# Nanobody loops against UPF0147 protein JW754_03795

The target is JW754_03795, a protein of the UPF0147 family, and the sequence used may be just one domain of it. Its binding site is largely helical, mixing hydrophobic side chains with glutamates and asparagines. All structures and binding effects here come from calculation, not experiment.

Target sequence: MTDKVKEAIELLEGILNDRGVPRNIKSSIEESMSTLNDPEESENVKLSTVISILDDASNDPNISLYARTKMWDVVSKLEELNR

Starting nanobody: QVQLQESGGGLVAAGGSLRLSCAASGNTSNIITMGWYRQAPGKERELVASISLAGTANYADSVKGRFTISRDNAKNTVYLAMASLKPEDTAVYYCAASPWYLDPPGASDADAWDYWGQGTQVTVSS

Numbering is sequential along each chain and follows no antibody scheme. Every replacement is in the nanobody, whose three binding loops are CDR1, CDR2 and CDR3. Each trial is compared with the parent sequence, the best design up to that point.

## Contacts across the three loops

Problem: Trial 1 makes S29->N and I32->F in CDR1. S29 hydrogen-bonds through its backbone to target N37 and touches target D38, while I32 rests against target M33. How do larger side chains fare?

Solution: The variant is predicted to bind worse and is not kept. Its placement on the target is uncertain, so no new contacts can be assigned. The phenyl ring may crowd target M33, but either replacement could be responsible.

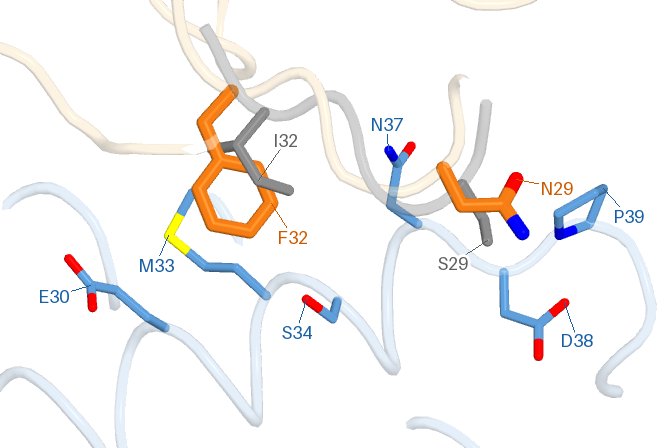
S29->N and I32->F near target M33, N37 and D38, with old side chains gray, new ones orange and target residues blue. Dashes in these pictures mark polar contacts in a single prediction; the text goes by what most predictions agree on, which may be fewer bonds.

Problem: Trial 2 combines A54->V in CDR2 with Y101->V in CDR3. A54 touches target I9 and E10 and makes backbone hydrogen bonds to target K6 and E13. Y101 lies against target E13, L16 and N17, hydrogen-bonding to the last. What do two valines do?

Solution: They are computed to be strongly unfavorable, with no reliable pose, and the parent sequence stays. Valine lacks tyrosine's reach and hydroxyl, and it may also be too bulky for position 54.

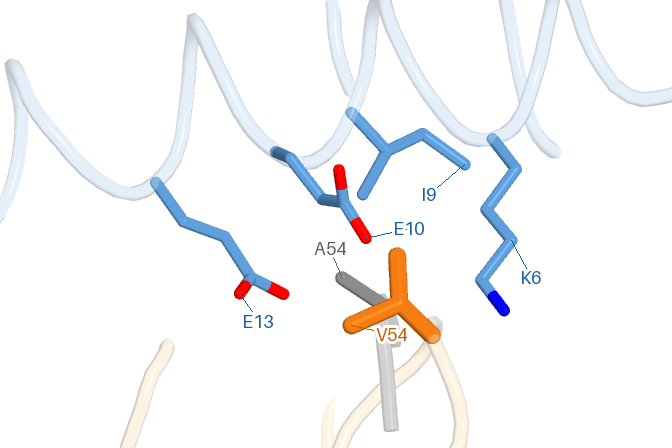
A54->V beside target K6, I9, E10 and E13.

Problem: Trial 3 pairs I32->L with P105->D. I32 touches target M33, while P105 in CDR3 has no lasting target contact. What follows?

Solution: This design is predicted to bind better and becomes the parent sequence. L32 touches target E30 as well as M33, and the nanobody's Y101 gains a backbone hydrogen bond to target E30. Leucine branches farther from the backbone, which may improve the fit. D105 stays off the target, though an indirect contribution cannot be excluded.

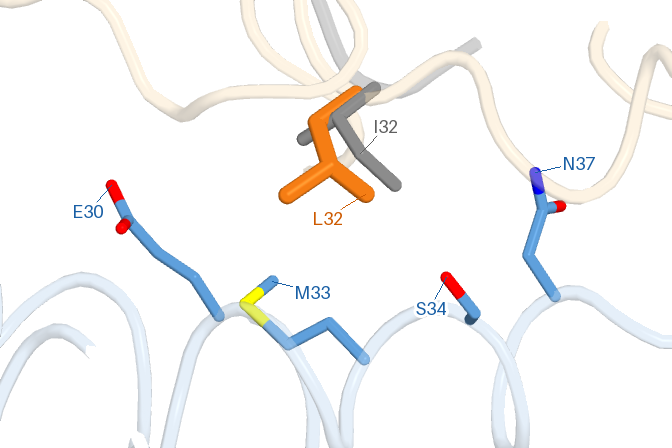
I32->L with target E30, M33, S34 and N37.

## CDR2 and CDR1 around target N37

Problem: Trial 4 introduces S52->F and L53->R in CDR2. S52 hydrogen-bonds to target E13. L53 does so through its backbone and also touches target I9 and N37. How does the loop respond?

Solution: The replacements are expected to hurt greatly and are dropped. The model finds no dependable binding position. Phenylalanine removes a hydroxyl suited to the glutamate, and arginine brings charge to a partly hydrophobic patch, so both are plausible causes.

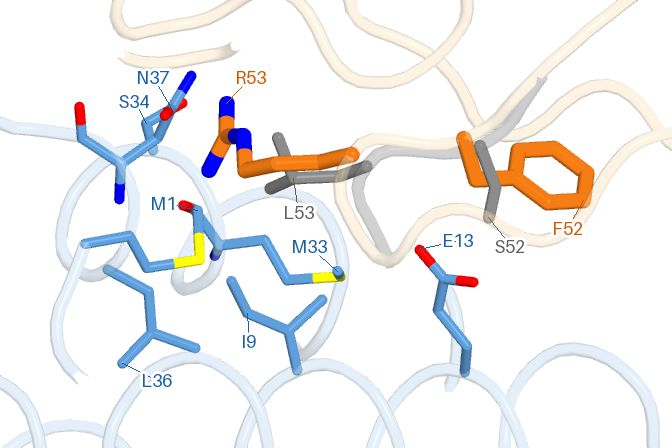
S52->F and L53->R, overlaid on the parent pose, near target I9, E13, M33 and N37.

Problem: Trial 5 makes S29->A and D103->F. The backbone of S29 hydrogen-bonds to target N37, and D103 in CDR3 only grazes target N17. What happens when both become nonpolar?

Solution: Predicted binding is much worse, so neither is retained. The pose is too uncertain to reveal a cause. Alanine could in principle keep a backbone bond, but either polar side chain may have been supporting its loop's shape.

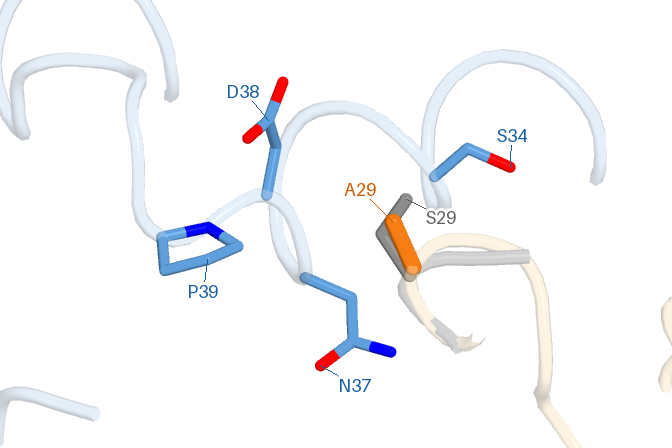
S29->A, overlaid on the parent pose, near target S34, N37 and D38.

Problem: Trial 6 tests I31->A alone. This CDR1 residue meets target N37 through a backbone hydrogen bond. Does its side chain matter?

Solution: The replacement is predicted to weaken binding and is discarded. A31 makes only faint contact with target N37. The nanobody's T28 and S29 gain backbone bonds to target N37 and S34, respectively, but its A54 loses contact with target K6, I9 and E10. These scattered shifts suggest that isoleucine helps position the loops.

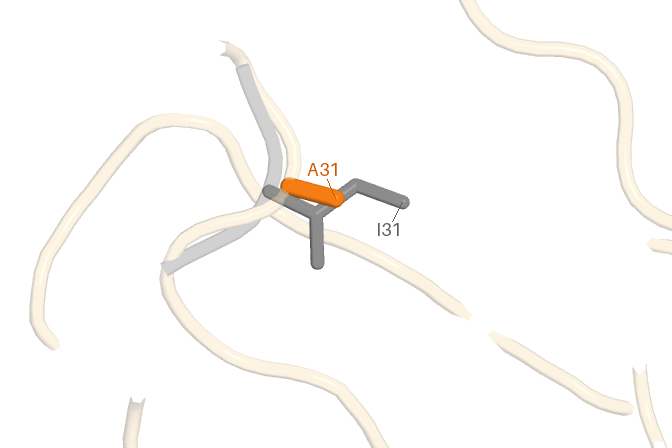
I31->A, with no target residue near enough to be drawn.

## CDR3 and its neighbors around target E30

Problem: Trial 7 makes W100->R in CDR3, where tryptophan lies against target E30. What is the effect of trading the ring for a charged chain?

Solution: The trade is computed to be favorable and is carried forward. R100 still touches target E30, while the nanobody's A54 loses contact with target I9. A flexible, polar side chain probably suits this charged surface better than tryptophan. Attraction to the glutamate is possible, but no salt bridge appears.

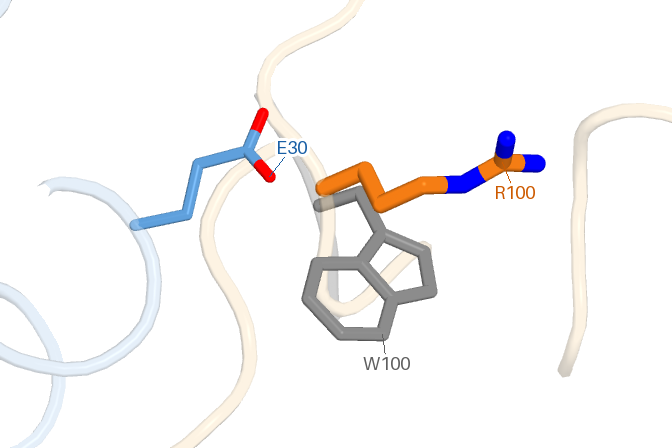
W100->R next to target E30.

Problem: Trial 8 combines L53->Y and Y101->W. L53 touches target I9, M33 and N37, with a backbone bond to target E13. Y101 covers target E13, L16, N17 and E30, bonding to N17 and, by its backbone, to E30. What do larger residues bring?

Solution: They are predicted to weaken binding sharply, and the parent sequence stands. Y53 gains target M1 and a hydrogen bond to N37 but loses M33. W101 loses the bond to target N17 and the side-chain contact with E30, and the nanobody's framework residue N73 leaves target M1. The original shapes seem to fit better, though the two effects cannot be separated.

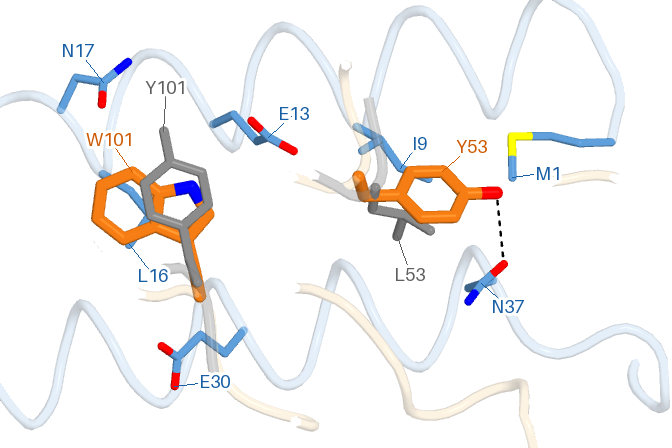
L53->Y and Y101->W among target M1, I9, E13, L16, N17, E30 and N37.

Problem: Trial 9 pairs N30->G with Y101->K. N30 in CDR1 brushes target S34, while Y101 spans target E13, L16, N17 and E30. How does lysine fare between the glutamates?

Solution: The pair is computed to be highly unfavorable and is set aside. K101 keeps both hydrogen bonds but no longer lies closely against target N17 or E30, and the nanobody's A54 loses target E10. G30 still brushes target S34. A thin chain probably cannot cover what the ring did, although glycine may also loosen CDR1.

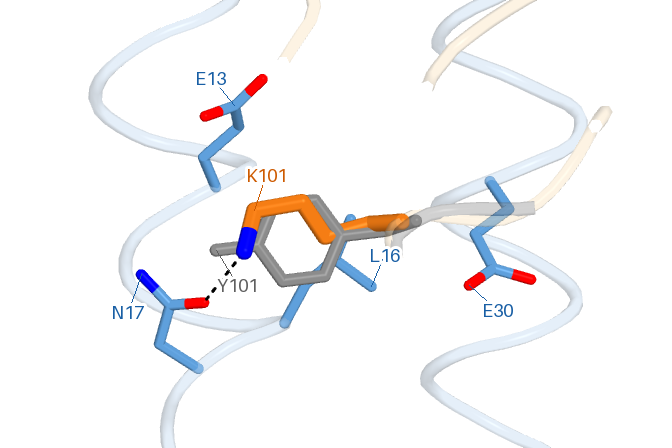
Y101->K with target E13, L16, N17 and E30.

Problem: Trial 10 makes L53->A and Y101->R. Leucine sits against target I9, M33 and N37, and tyrosine against target E13, L16, N17 and E30. What results from changing both?

Solution: The design is predicted to bind far worse and is not adopted. No trustworthy pose emerges. The likely cost is the simultaneous loss of two side chains that cover the site's hydrophobic residues.

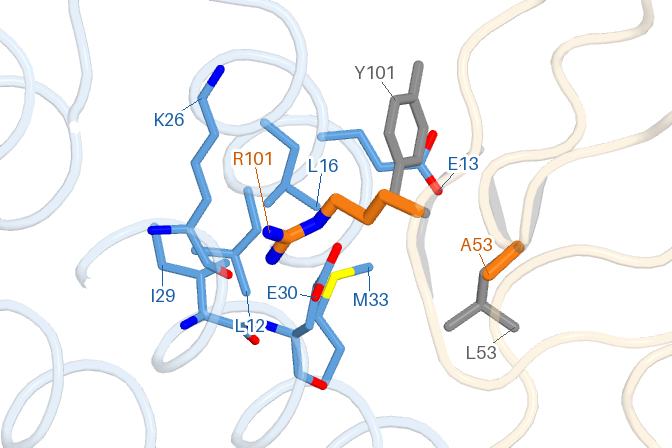
L53->A and Y101->R, overlaid on the parent pose, near target E13, L16, E30 and M33.

## CDR1 beside target M33 and S34

Problem: Trial 11 introduces N30->R and P104->A. N30 lightly touches target S34, and P104 in CDR3 has no persistent target contact. Do such peripheral positions matter?

Solution: Together the replacements are expected to help, and both enter the parent sequence. R30 only skims target S34 and A104 stays off the target, so the contacts do not explain the gain.

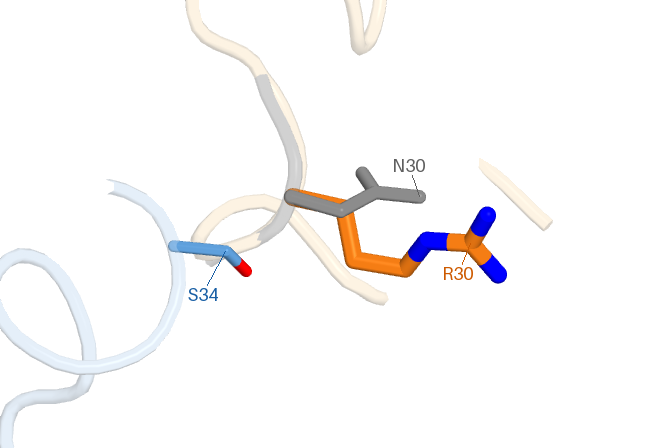
N30->R beside target S34.

Problem: Trial 12 tests R30->S alone, at the position skimming target S34. What does shortening this side chain do?

Solution: Predicted binding is about the same, and R30 is retained. Serine makes the same marginal contact. Arginine's length and charge therefore seem unnecessary, which hints that P104->A mattered in the preceding trial without proving it.

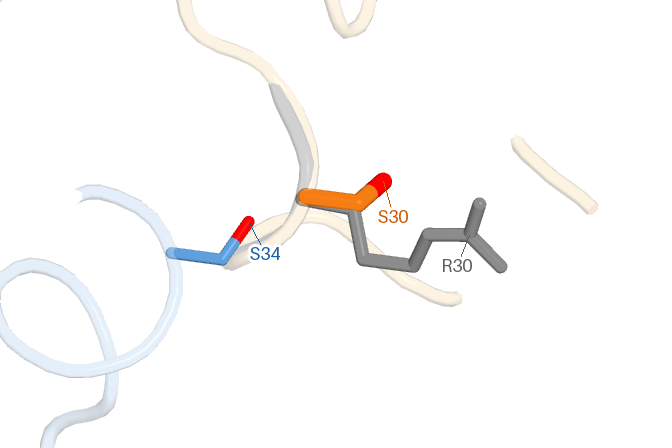
R30->S beside target S34.

Problem: Trial 13 combines L32->V with Y101->R. L32 rests on target E30 and M33, while Y101 reaches target E13, L16, N17 and E30. How does this pairing fare?

Solution: It is expected to hurt severely and is dropped, with no well-defined pose. Valine may fall short of the target, and arginine may cover it poorly. Both trials containing R101 fare badly, but each includes another replacement.

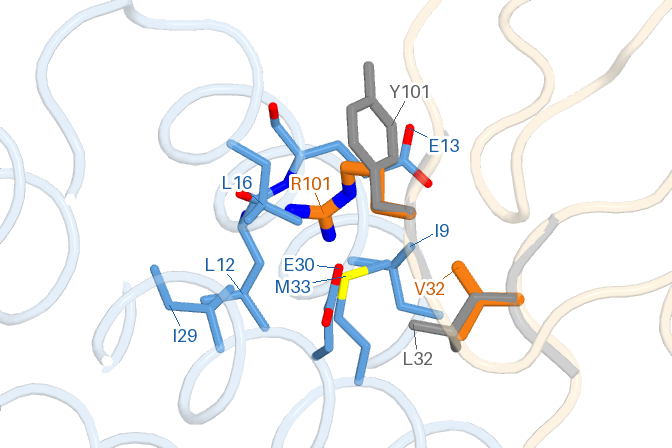
L32->V and Y101->R, overlaid on the parent pose, near target E13, L16, E30 and M33.

## Target E13 and the edges of the site

Problem: Trial 14 makes A54->F alone. Alanine touches target E10 and E13 and forms a backbone hydrogen bond to E13. What does a ring do here?

Solution: Phenylalanine is computed to be very unfavorable, so alanine stays. The model cannot place the variant with confidence. CDR2 probably sits too close to the helix to admit a larger side chain, which also fits the earlier result involving A54->V.

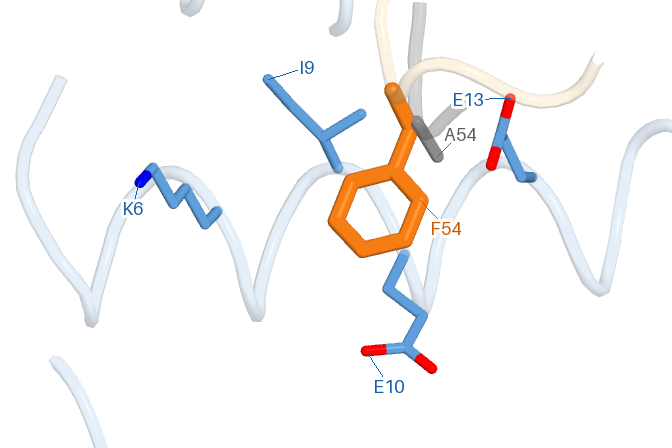
A54->F near target K6, I9, E10 and E13.

Problem: Trial 15 tests T56->S in CDR2, where threonine grazes target E13. Does its methyl group count?

Solution: The replacement is computed to be roughly neutral, leaving the parent sequence unchanged. S56 keeps the hydroxyl and the same slight contact, so the methyl appears to contribute little.

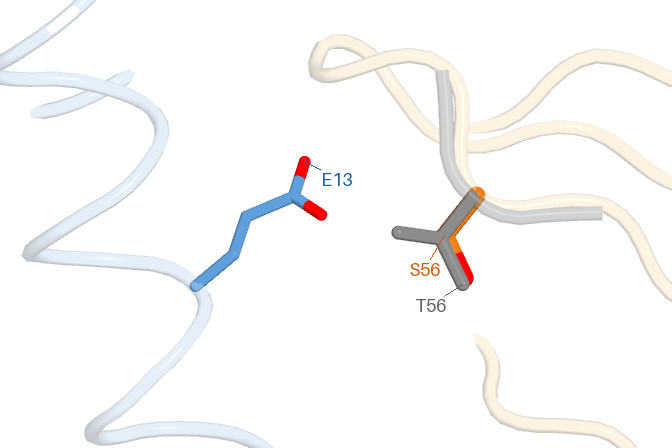
T56->S near target E13.

Problem: Trial 16 pairs S29->D with L53->V. S29 touches target D38 and makes a backbone bond to target N37. L53 touches target I9, M33 and N37 and makes a backbone bond to target E13. What changes?

Solution: The variant is predicted to bind much worse and is not kept. D29 retains its bond and touches target P39, but puts negative charge near target D38. V53 keeps only target I9. The nanobody's A54 loses target E10 and its bond to E13, although T56 gains a bond to E13. Both repulsion and valine's shorter reach may contribute.

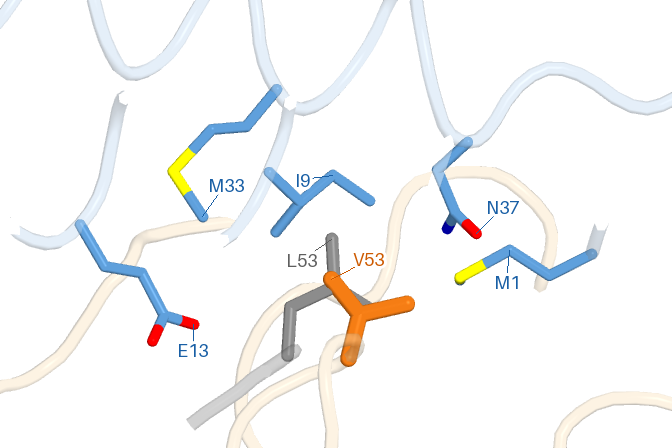
L53->V with target I9, E13, M33 and N37.

Problem: Trial 17 makes L32->Y alone, where leucine lies against target E30 and M33. How does tyrosine fit?

Solution: It is predicted to weaken binding greatly, and leucine remains. Y32 keeps target M33, leaves E30, reaches L16 and hydrogen-bonds to E13, as the nanobody's T56 now also does. However, the nanobody's L53 loses target M33 and its backbone bond to E13, and S29 loses target D38. The ring seems to win contacts by displacing its neighbors.

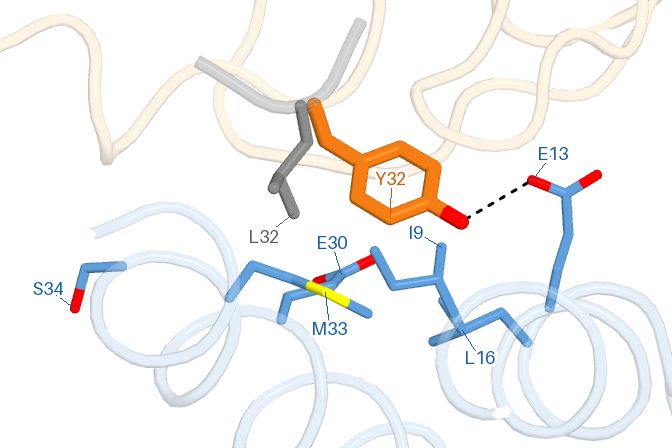
L32->Y among target E13, L16, E30 and M33.

Problem: Trial 18 combines R30->L with R100->Q. R30 skims target S34, while R100 touches target E30 and lies near the like-charged target R23. What does removing both charges do?

Solution: The pair is expected to make little difference, and both arginines stay. L30 still skims target S34, and Q100 only brushes target K26 and E30. Relief of repulsion may offset the reduced contact. Positive charge at position 100 does not appear essential.

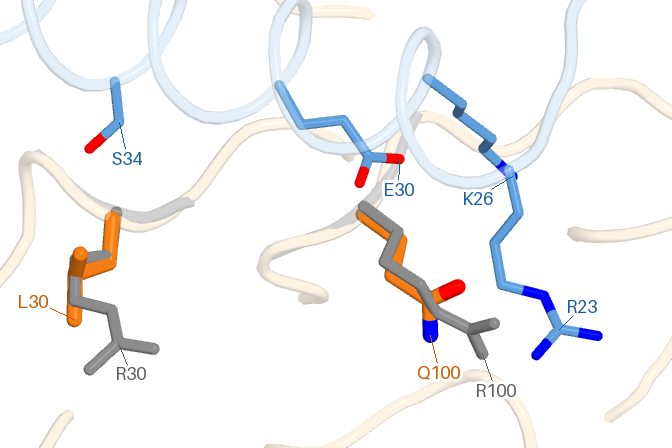
R30->L and R100->Q near target R23, K26, E30 and S34.

## The whole interface

The best design is the one from trial 11, carrying N30->R, I32->L, W100->R, P104->A and P105->D. It is predicted to bind far better than the starting nanobody, and its modelled interface is confident.

Final nanobody: QVQLQESGGGLVAAGGSLRLSCAASGNTSRILTMGWYRQAPGKERELVASISLAGTANYADSVKGRFTISRDNAKNTVYLAMASLKPEDTAVYYCAASPRYLDADGASDADAWDYWGQGTQVTVSS

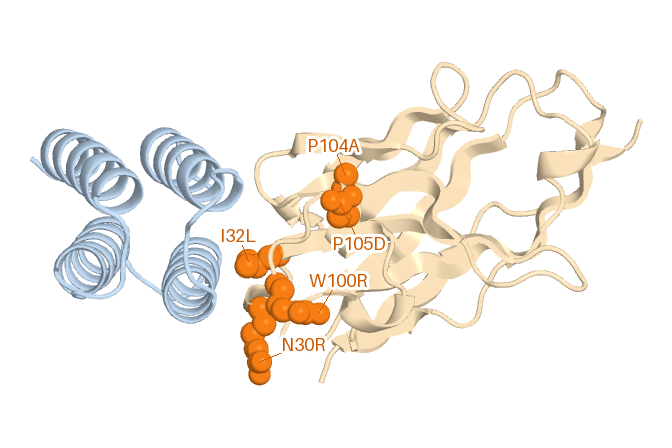
The final complex, with the target pale blue, the nanobody pale orange and side chains that differ from the start shown as orange spheres.

The predictions favor medium-sized aliphatic side chains over the target's hydrophobic patch: L32 against target E30 and M33, and L53 against target I9, M33 and N37. They favor small residues beside target E13, where S52 and the backbones of L53 and A54 supply hydrogen bonds. In CDR1, S29 and I31 hold target N37 through their backbones, and I31 seems to need its bulk. In CDR3, Y101 offers a ring to target L16 and a hydrogen bond to N17, while position 100 appears to prefer a flexible polar residue to tryptophan. Positions 30 and 56 look more tolerant.

The predictions argue most directly against tyrosine at 32, phenylalanine at 54 and alanine at 31. They also discourage replacing S52, L53 or Y101, or placing an acid near target D38, though that evidence comes only from paired replacements.